# Mutating a minibinder against UPF0125 protein FCL42_09190

The binder covered a surface of UPF0125 protein FCL42_09190, from Gammaproteobacteria, that ran from short strands, across several loops, to an arginine-rich helix. The 64-residue minibinder faced it mainly with helices 2 and 3.

Target sequence: MFKLDVVYALPDSATVIAVEAQEGDTIEQLVERSGIVQRHPEIDPKQNKVGIFSRQVKWDYQIQKGDRIEIYRPLIADPKEVRKRRAEQAKDKRS

Starting binder: SEEIYAYLKDPDYASVFEYVKQNIKIHGRLTKEQIENILEFIKEFGLDEKFYNLIKKYLLEYLQ

The predicted pose of the binder on its target:
């Protein structure tokens, strides 16, 4: 058992909640255990990306001792979708 | 950094920059590895290379 921070970025601050964890716990389990979803009910695995030391991971990622869970506010779209849309815009501009 | 602001009129660039700011808000200071992780992800968006160079310079101000 060890303590691990769950962090959620807000426009002007961040919420940090410590939770007791053990190896094999997933981000999803720890986010729920921390109580951060009750405090910020908009948090949703389908909308929010998560990371470990600024590396994006899946919600079923199994944490290790020393990890810190980072919850990001939603991005506009998937990188591939943005890249595709912008390529279409450049094509239309030339035609 | 004035050049960054010129890009932010485009919503895609503004959204990417917001992600960058979220990382700074979460961590305060960043390791070299974190800066590399941030850059790797935002480069997947395929935006202008000049913008990414400006973002790297911005992130280095927060290096531990």
């Amino acid at each position: 058992m060890f303590k691990l921070d769950v962090v959620y970025a807000l426009p002007d601050s961040a919420t940090v909640i410590a939770v007791e964890a053990q190896e094999g716990d997933t981000i999803e389990q720890l986010v729920e255990r921390s109580g951060i979803v009750q405090r910020h009910p908009e948090i949703d695995p389908k909308q929010n990306k998560v990371g470990i030391f600024s590396r994006q991971v899946k919600w079923d990622y199994q944490i290790q001792k020393g990890d810190r869970i980072e919850i990001y506010r939603p991005l506009i779209a998937d990188p591939k979708e943005v890249r595709k849309r912008r390529a279409e815009q450049a094509k239309d501009k030339r035609s | 950094s004035e050049e960054i602001y010129a890009y932010l009129k485009d919503p895609d660039y503004a959204s990417v920059f917001e992600y960058v700011k979220q990382n700074i808000k979460i961590h305060g200071r960043l390791t070299k590895e974190q800066i590399e992780n941030i850059l790797e992800f935002i480069k997947e968006f395929g935006l202008d290379e000049k913008f990414y160079n400006l973002i790297k310079k911005y992130l280095l101000e927060y290096l531990q």

All structures, and all verdicts on whether binding rose, fell or held, came from computation and were not measured. Each step mutated the incumbent, the best design up to that point. Residues belong to the binder unless marked as the target's.

## Step 1: I26→W + N37→Q

I26 lay against target V7, A9, E70 and Y72, while N37 hydrogen-bonded to the backbone of target F53. The pair gave a large predicted loss. W26 added target I71 to its contacts, but Q37 lost the hydrogen bond. Crowding by tryptophan or the overlong amide could have been responsible.

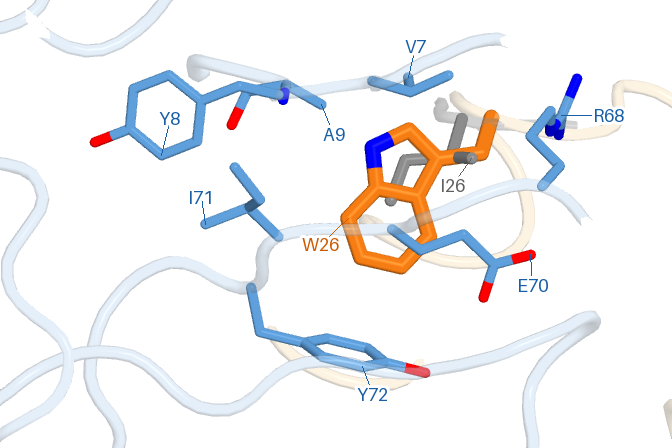
I26→W near target V7, A9, E70 and Y72, with the old side chain gray, the new one orange and target residues blue. Throughout, dashed lines are the polar contacts of just the one model drawn; the description keeps to bonds found in a majority of the models.

## Step 2: Q34→K + F41→L

Q34 rested on target F53 and S54, and F41 spanned target Q56, L75 and P79. The mutant was far less likely to bind, by the model, and could not be placed reliably. Leucine may have underfilled the ring's space, or lysine may have been repelled by nearby target arginines.

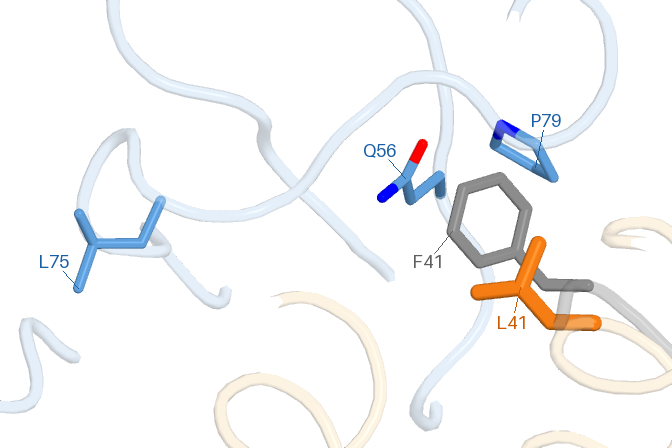
F41→L beside target Q56, L75 and P79.

## Step 3: I38→Y + E44→D

I38 touched target S54; E44 touched target P79 and made a backbone hydrogen bond to target R83. The modelled interaction became much weaker. With no dependable pose, overcrowding by tyrosine was only a plausible explanation.

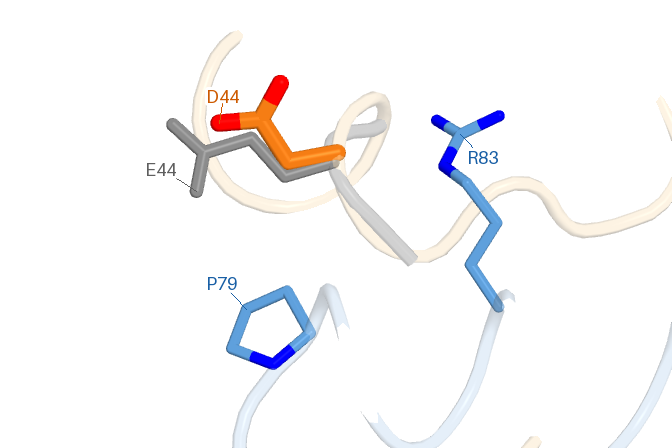
E44→D near target P79 and R83, with the variant laid onto the earlier design's pose.

## Step 4: Y19→F + Q22→K

Y19 hydrogen-bonded to target Q56 and lay on target Y72 and L75. Q22 met target A9 and Y72 and bonded to the backbone of target R73. These mutations were expected to reduce affinity sharply, and the binding mode became uncertain. Removing the hydroxyl and bringing a positive charge near an arginine could each have been costly.

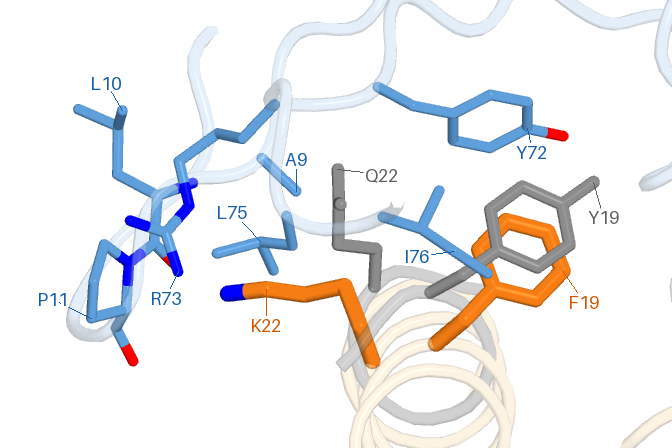
Q22→K and Y19→F near target A9, Y72, R73 and L75.

## Step 5: N23→H + I42→V

N23 hydrogen-bonded to target S54 and Y72, whereas I42 had no persistent target contact. The result was a predicted gain, and both mutations entered the incumbent. H23 kept only the bond to target S54 but packed against both residues. Its ring may have filled the space better, though an indirect effect of V42 could not be excluded.

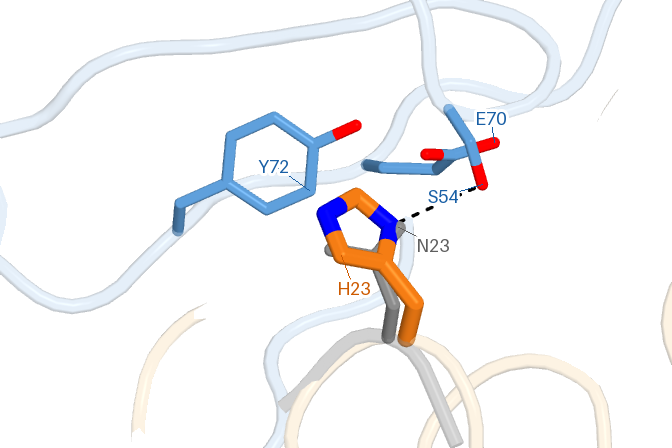
N23→H among target S54, E70 and Y72.

## Step 6: Q22→M + I26→V + E44→Q

Q22 bonded to the target R73 backbone, I26 covered the strand patch around target V7 and A9, and E44 met target P79 and R83. Together the mutations were expected to hurt. Q44 preserved its contacts, but M22 lost the hydrogen bond and V26 only grazed the patch, making those two the likelier causes.

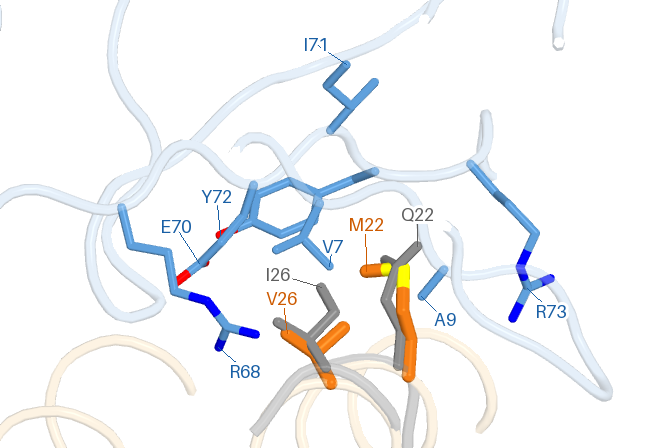
I26→V and Q22→M near target V7, A9, Y72 and R73.

## Step 7: D12→E + Y19→N + F45→V

D12 formed salt bridges with target R85 and R86, Y19 engaged target Q56 and Y72, and F45 covered target I76, P79 and V82. The modelled interaction weakened. E12 retained both bridges, while N19 touched only target L75 and V45 no longer reached target I76. Shrinking the aromatic residues probably explained the decline.

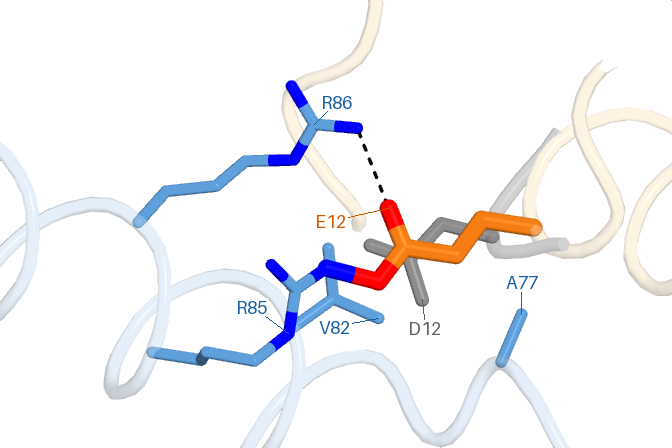
D12→E beside target V82, R85 and R86.

## Step 8: D10→P + Y13→E + H27→Y

D10 paired with target R86, which Y13 only brushed, and H27 hydrogen-bonded to target E70. A large loss was predicted. Y27 kept that bond and reached target F53, but P10 could not form a salt bridge, E13 made no lasting contact, and D12 also let go of target R86. Leaving that arginine unpaired was a likely cause.

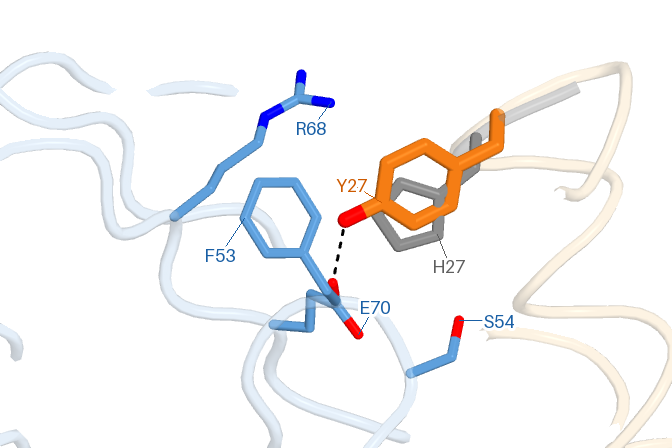
H27→Y near target F53, R68 and E70.

## Step 9: S15→V + H23→I + H27→R

S15, H23 and H27 hydrogen-bonded to the target's L75 backbone, S54 and E70, respectively. By the model, the mutant was much less likely to bind. No trustworthy pose emerged, but neither valine nor isoleucine could have supplied the side-chain hydrogen bond it displaced.

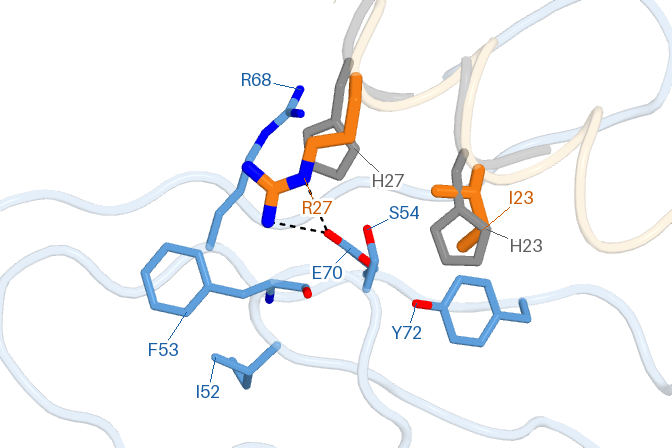
H27→R and H23→I near target S54, R68, E70 and Y72.

## Step 10: V16→A + H27→N

V16 touched target I76, and H27 bonded to target E70. Predicted binding was essentially unchanged, so the incumbent stayed. A16 lost its contact, while N27 hydrogen-bonded to target R68 instead, perhaps a roughly even exchange.

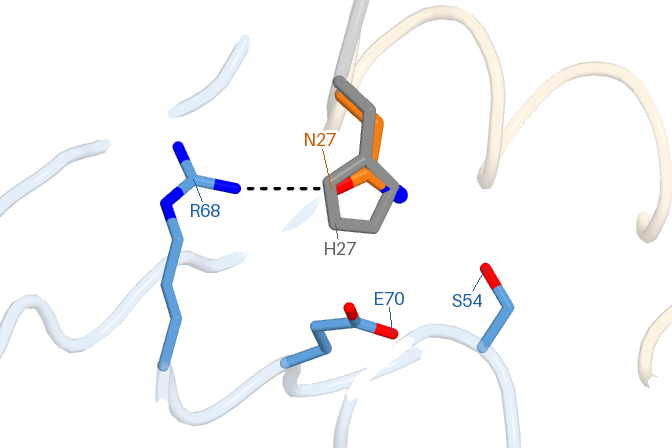
H27→N near target S54, R68 and E70.

## Step 11: K25→I

K25 touched target A9 and hydrogen-bonded to the backbone of target P11. This mutation was expected to enhance affinity and was carried forward. I25 rested on target S13, while Q22 gained packing against target R73 and N37 against target S54. A compact hydrophobic side chain may have seated the binder better than a flexible, charged one, despite the lost bond.

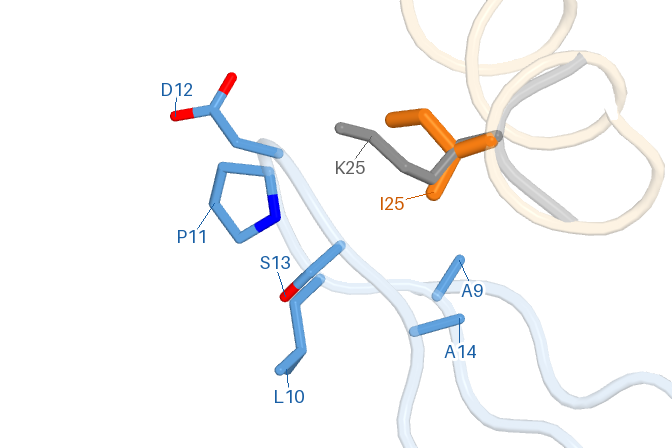
K25→I beside target A9, P11, D12 and S13.

## Step 12: Y13→E + Q22→F + F41→Q

Y13 skimmed target R86, Q22 bonded to the target R73 backbone, and F41 lay on target Q56 and P79. The modelled interaction grew far weaker. E13 gained a salt bridge to target R86 and Q41 a bond to the target S54 backbone. However, F22 lost its hydrogen bond, as did Y19 with target Q56. The new polar contacts apparently could not offset these losses and the removal of the ring at 41.

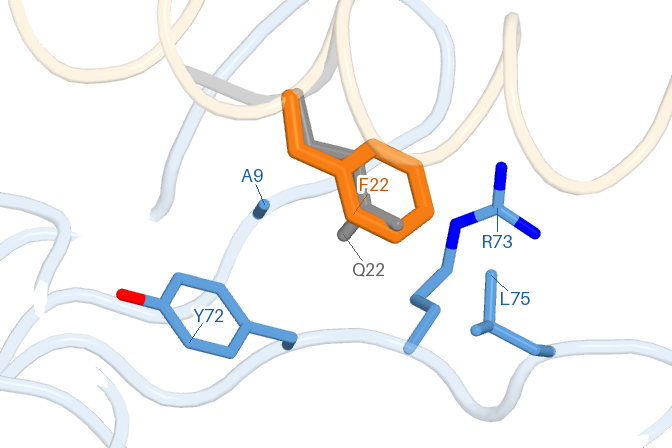
Q22→F among target A9, Y72, R73 and L75.

## Step 13: Y19→L + L47→H

Y19 engaged target Q56 and Y72, and L47 leaned on target R86. The outcome was a predicted loss. L19 packed on target Y72 and L75 without a hydrogen bond, and H47 had no stable contact. Either deficit could have mattered.

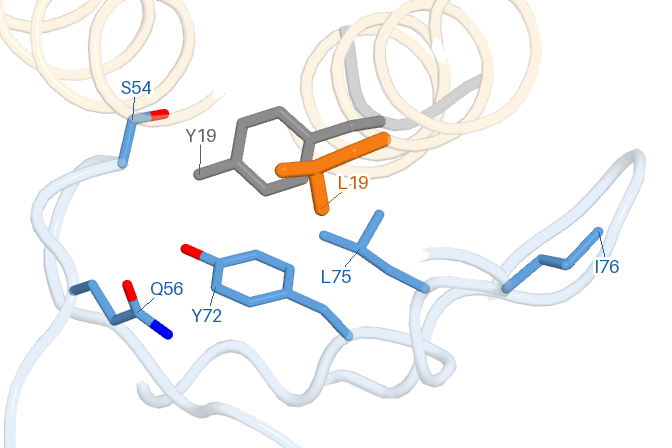
Y19→L near target Q56, Y72 and L75.

## Step 14: E2→P + I55→V + K57→E

E2, in helix 1, and I55 and K57, in helix 4, made no sustained contact with the target. The mutant was more likely to bind, by the model, and became the incumbent. The new residues also stayed clear of the target, so contacts did not explain the result. Changes in the binder's own fold or charge were possibilities.

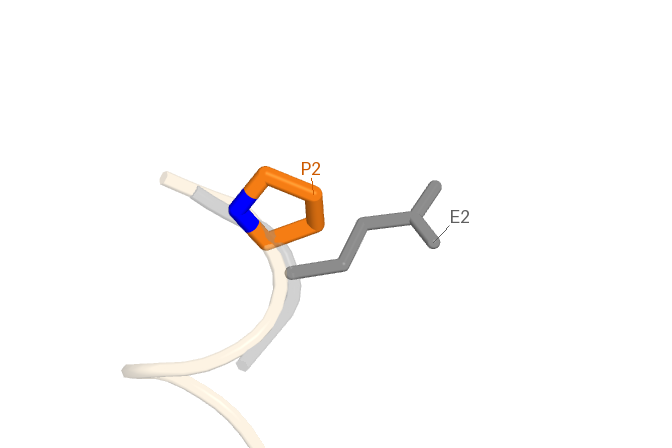
E2→P, with no target residue close enough to be drawn.

## Step 15: Y19→Q + H23→N + H27→N

Y19, H23 and H27 hydrogen-bonded to target Q56, S54 and E70, respectively, and all three also packed against the target. The combination was expected to reduce affinity. Q19 touched only target I76, N23 kept its bond without the packing, and N27 switched to target R68. Losing the rings at 19 and 23 was the likelier cause, given step 10.

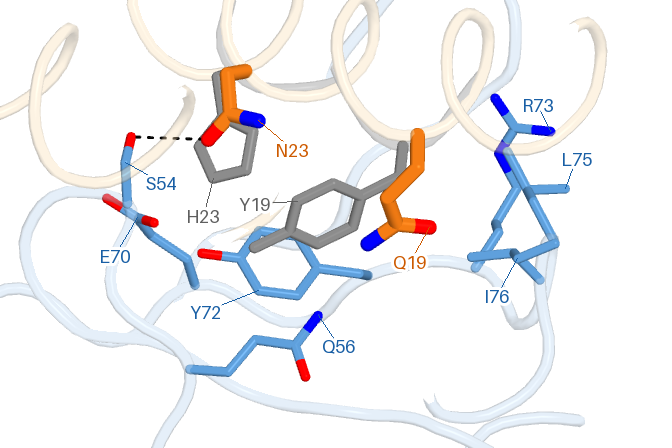
Y19→Q and H23→N near target S54, Q56, Y72 and I76.

## Step 16: I38→L

I38, in helix 3, sat against target S54. Its replacement alone produced a large predicted loss. L38 still touched that serine, but packing disappeared between E18 and target R73, N37 and target S54, and F45 and target L75. Isoleucine's shape, rather than hydrophobicity alone, probably helped align both helices.

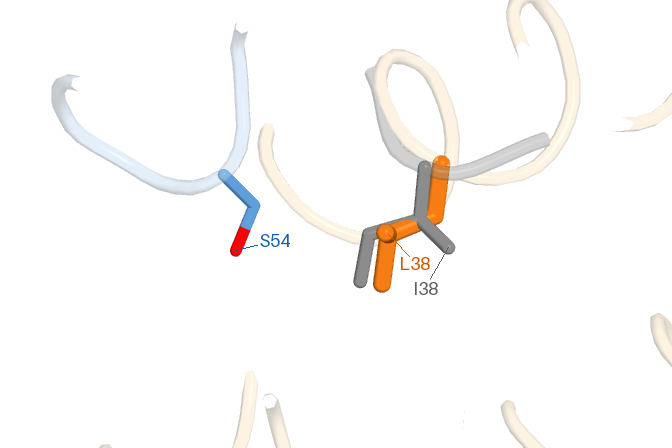
I38→L beside target S54.

## Step 17: E44→Q

E44 rested on target P79, with a backbone hydrogen bond to target R83. The modelled interaction was about as strong as before, and the incumbent was retained. Q44 kept both contacts, suggesting that the charge was dispensable, as would fit a bond made through the backbone.

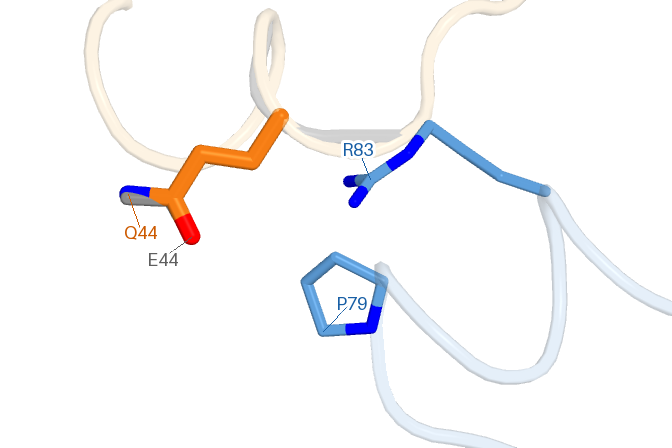
E44→Q near target P79 and R83.

## Step 18: H27→N + Q34→Y

H27 bonded to target E70, and Q34 lay on target F53 and S54. The pair was expected to hurt considerably. N27 again turned to target R68, and Y34 kept the glutamine's partners, but S15 lost its bond to the target I76 backbone and E18 its packing on target R73. The bulky tyrosine may have shifted the binder, although its effect was not isolated.

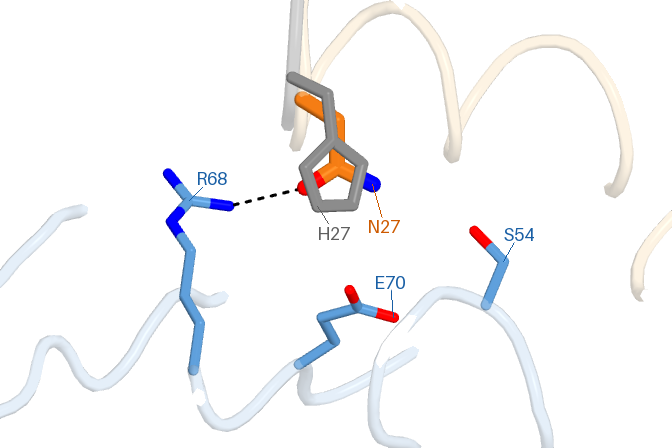
H27→N near target S54, R68 and E70.

## Step 19: I25→K + H27→N + V55→I

I25 touched target S13, H27 bonded to target E70, and V55 lay away from the interface. The model made this mutant far less likely to bind. K25 met target A9, D12 and S13, N27 bonded to target R68, and E18 lost its salt bridge to target R73. Restoring lysine probably undid the benefit of step 11, but the other mutations may have contributed.

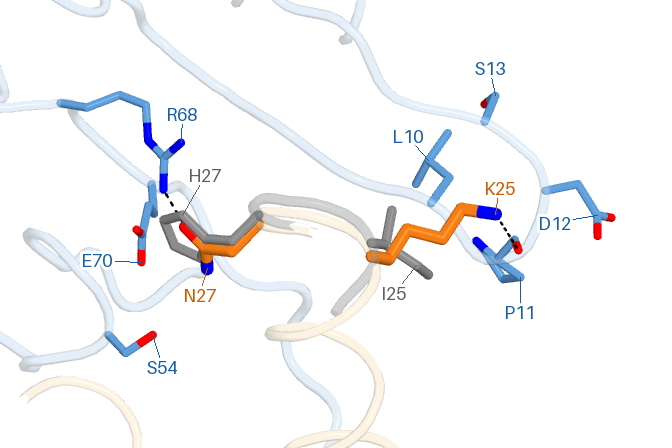
I25→K and H27→N near target P11, D12, S13, R68 and E70.

## The final design

The best design came from step 14 and carried E2→P + N23→H + K25→I + I42→V + I55→V + K57→E. It had a confidently modelled interface and was predicted to bind far better than the starting design.

Final binder: SPEIYAYLKDPDYASVFEYVKQHIIIHGRLTKEQIENILEFVKEFGLDEKFYNLVKEYLLEYLQ

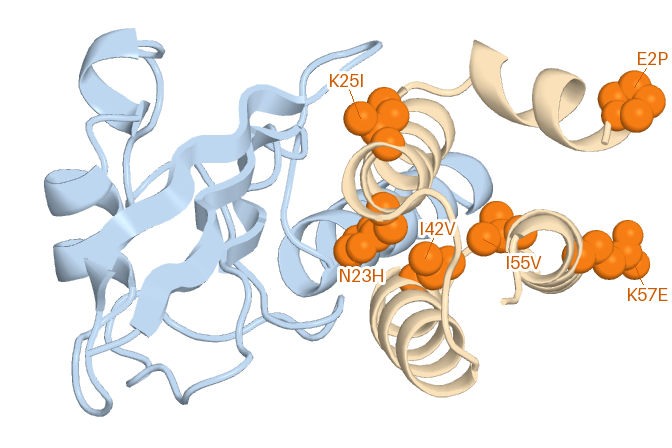
The whole final complex, with the target pale blue, the binder pale orange and side chains that differ from the start as orange spheres.

## What the predictions favored on this target

Along helix 2, the predictions favored side chains that both packed and hydrogen-bonded around target Y72: tyrosine at 19, glutamine at 22 and histidine at 23. Isoleucine was preferred to lysine at 25, and suited the strand patch at 26, where designs with larger or smaller residues fared worse. Histidine at 27 paired with target E70; asparagine there was tolerated in only one of its four combinations.

On helix 3, the favored design placed Q34, N37 and I38 against target S54, and phenylalanines at 41 and 45 over target L75 and P79. Acidic residues at 10, 12 and 18 paired with target arginines, whereas position 44 accepted a neutral amide.

The clearest change to avoid was leucine at 38. Mostly on evidence from combined mutations, the predictions also disfavored shrinking the interface aromatics, adding bulk at 26 or 34, and removing the hydrogen bonds at 19 and 22 or the salt bridges to target R86.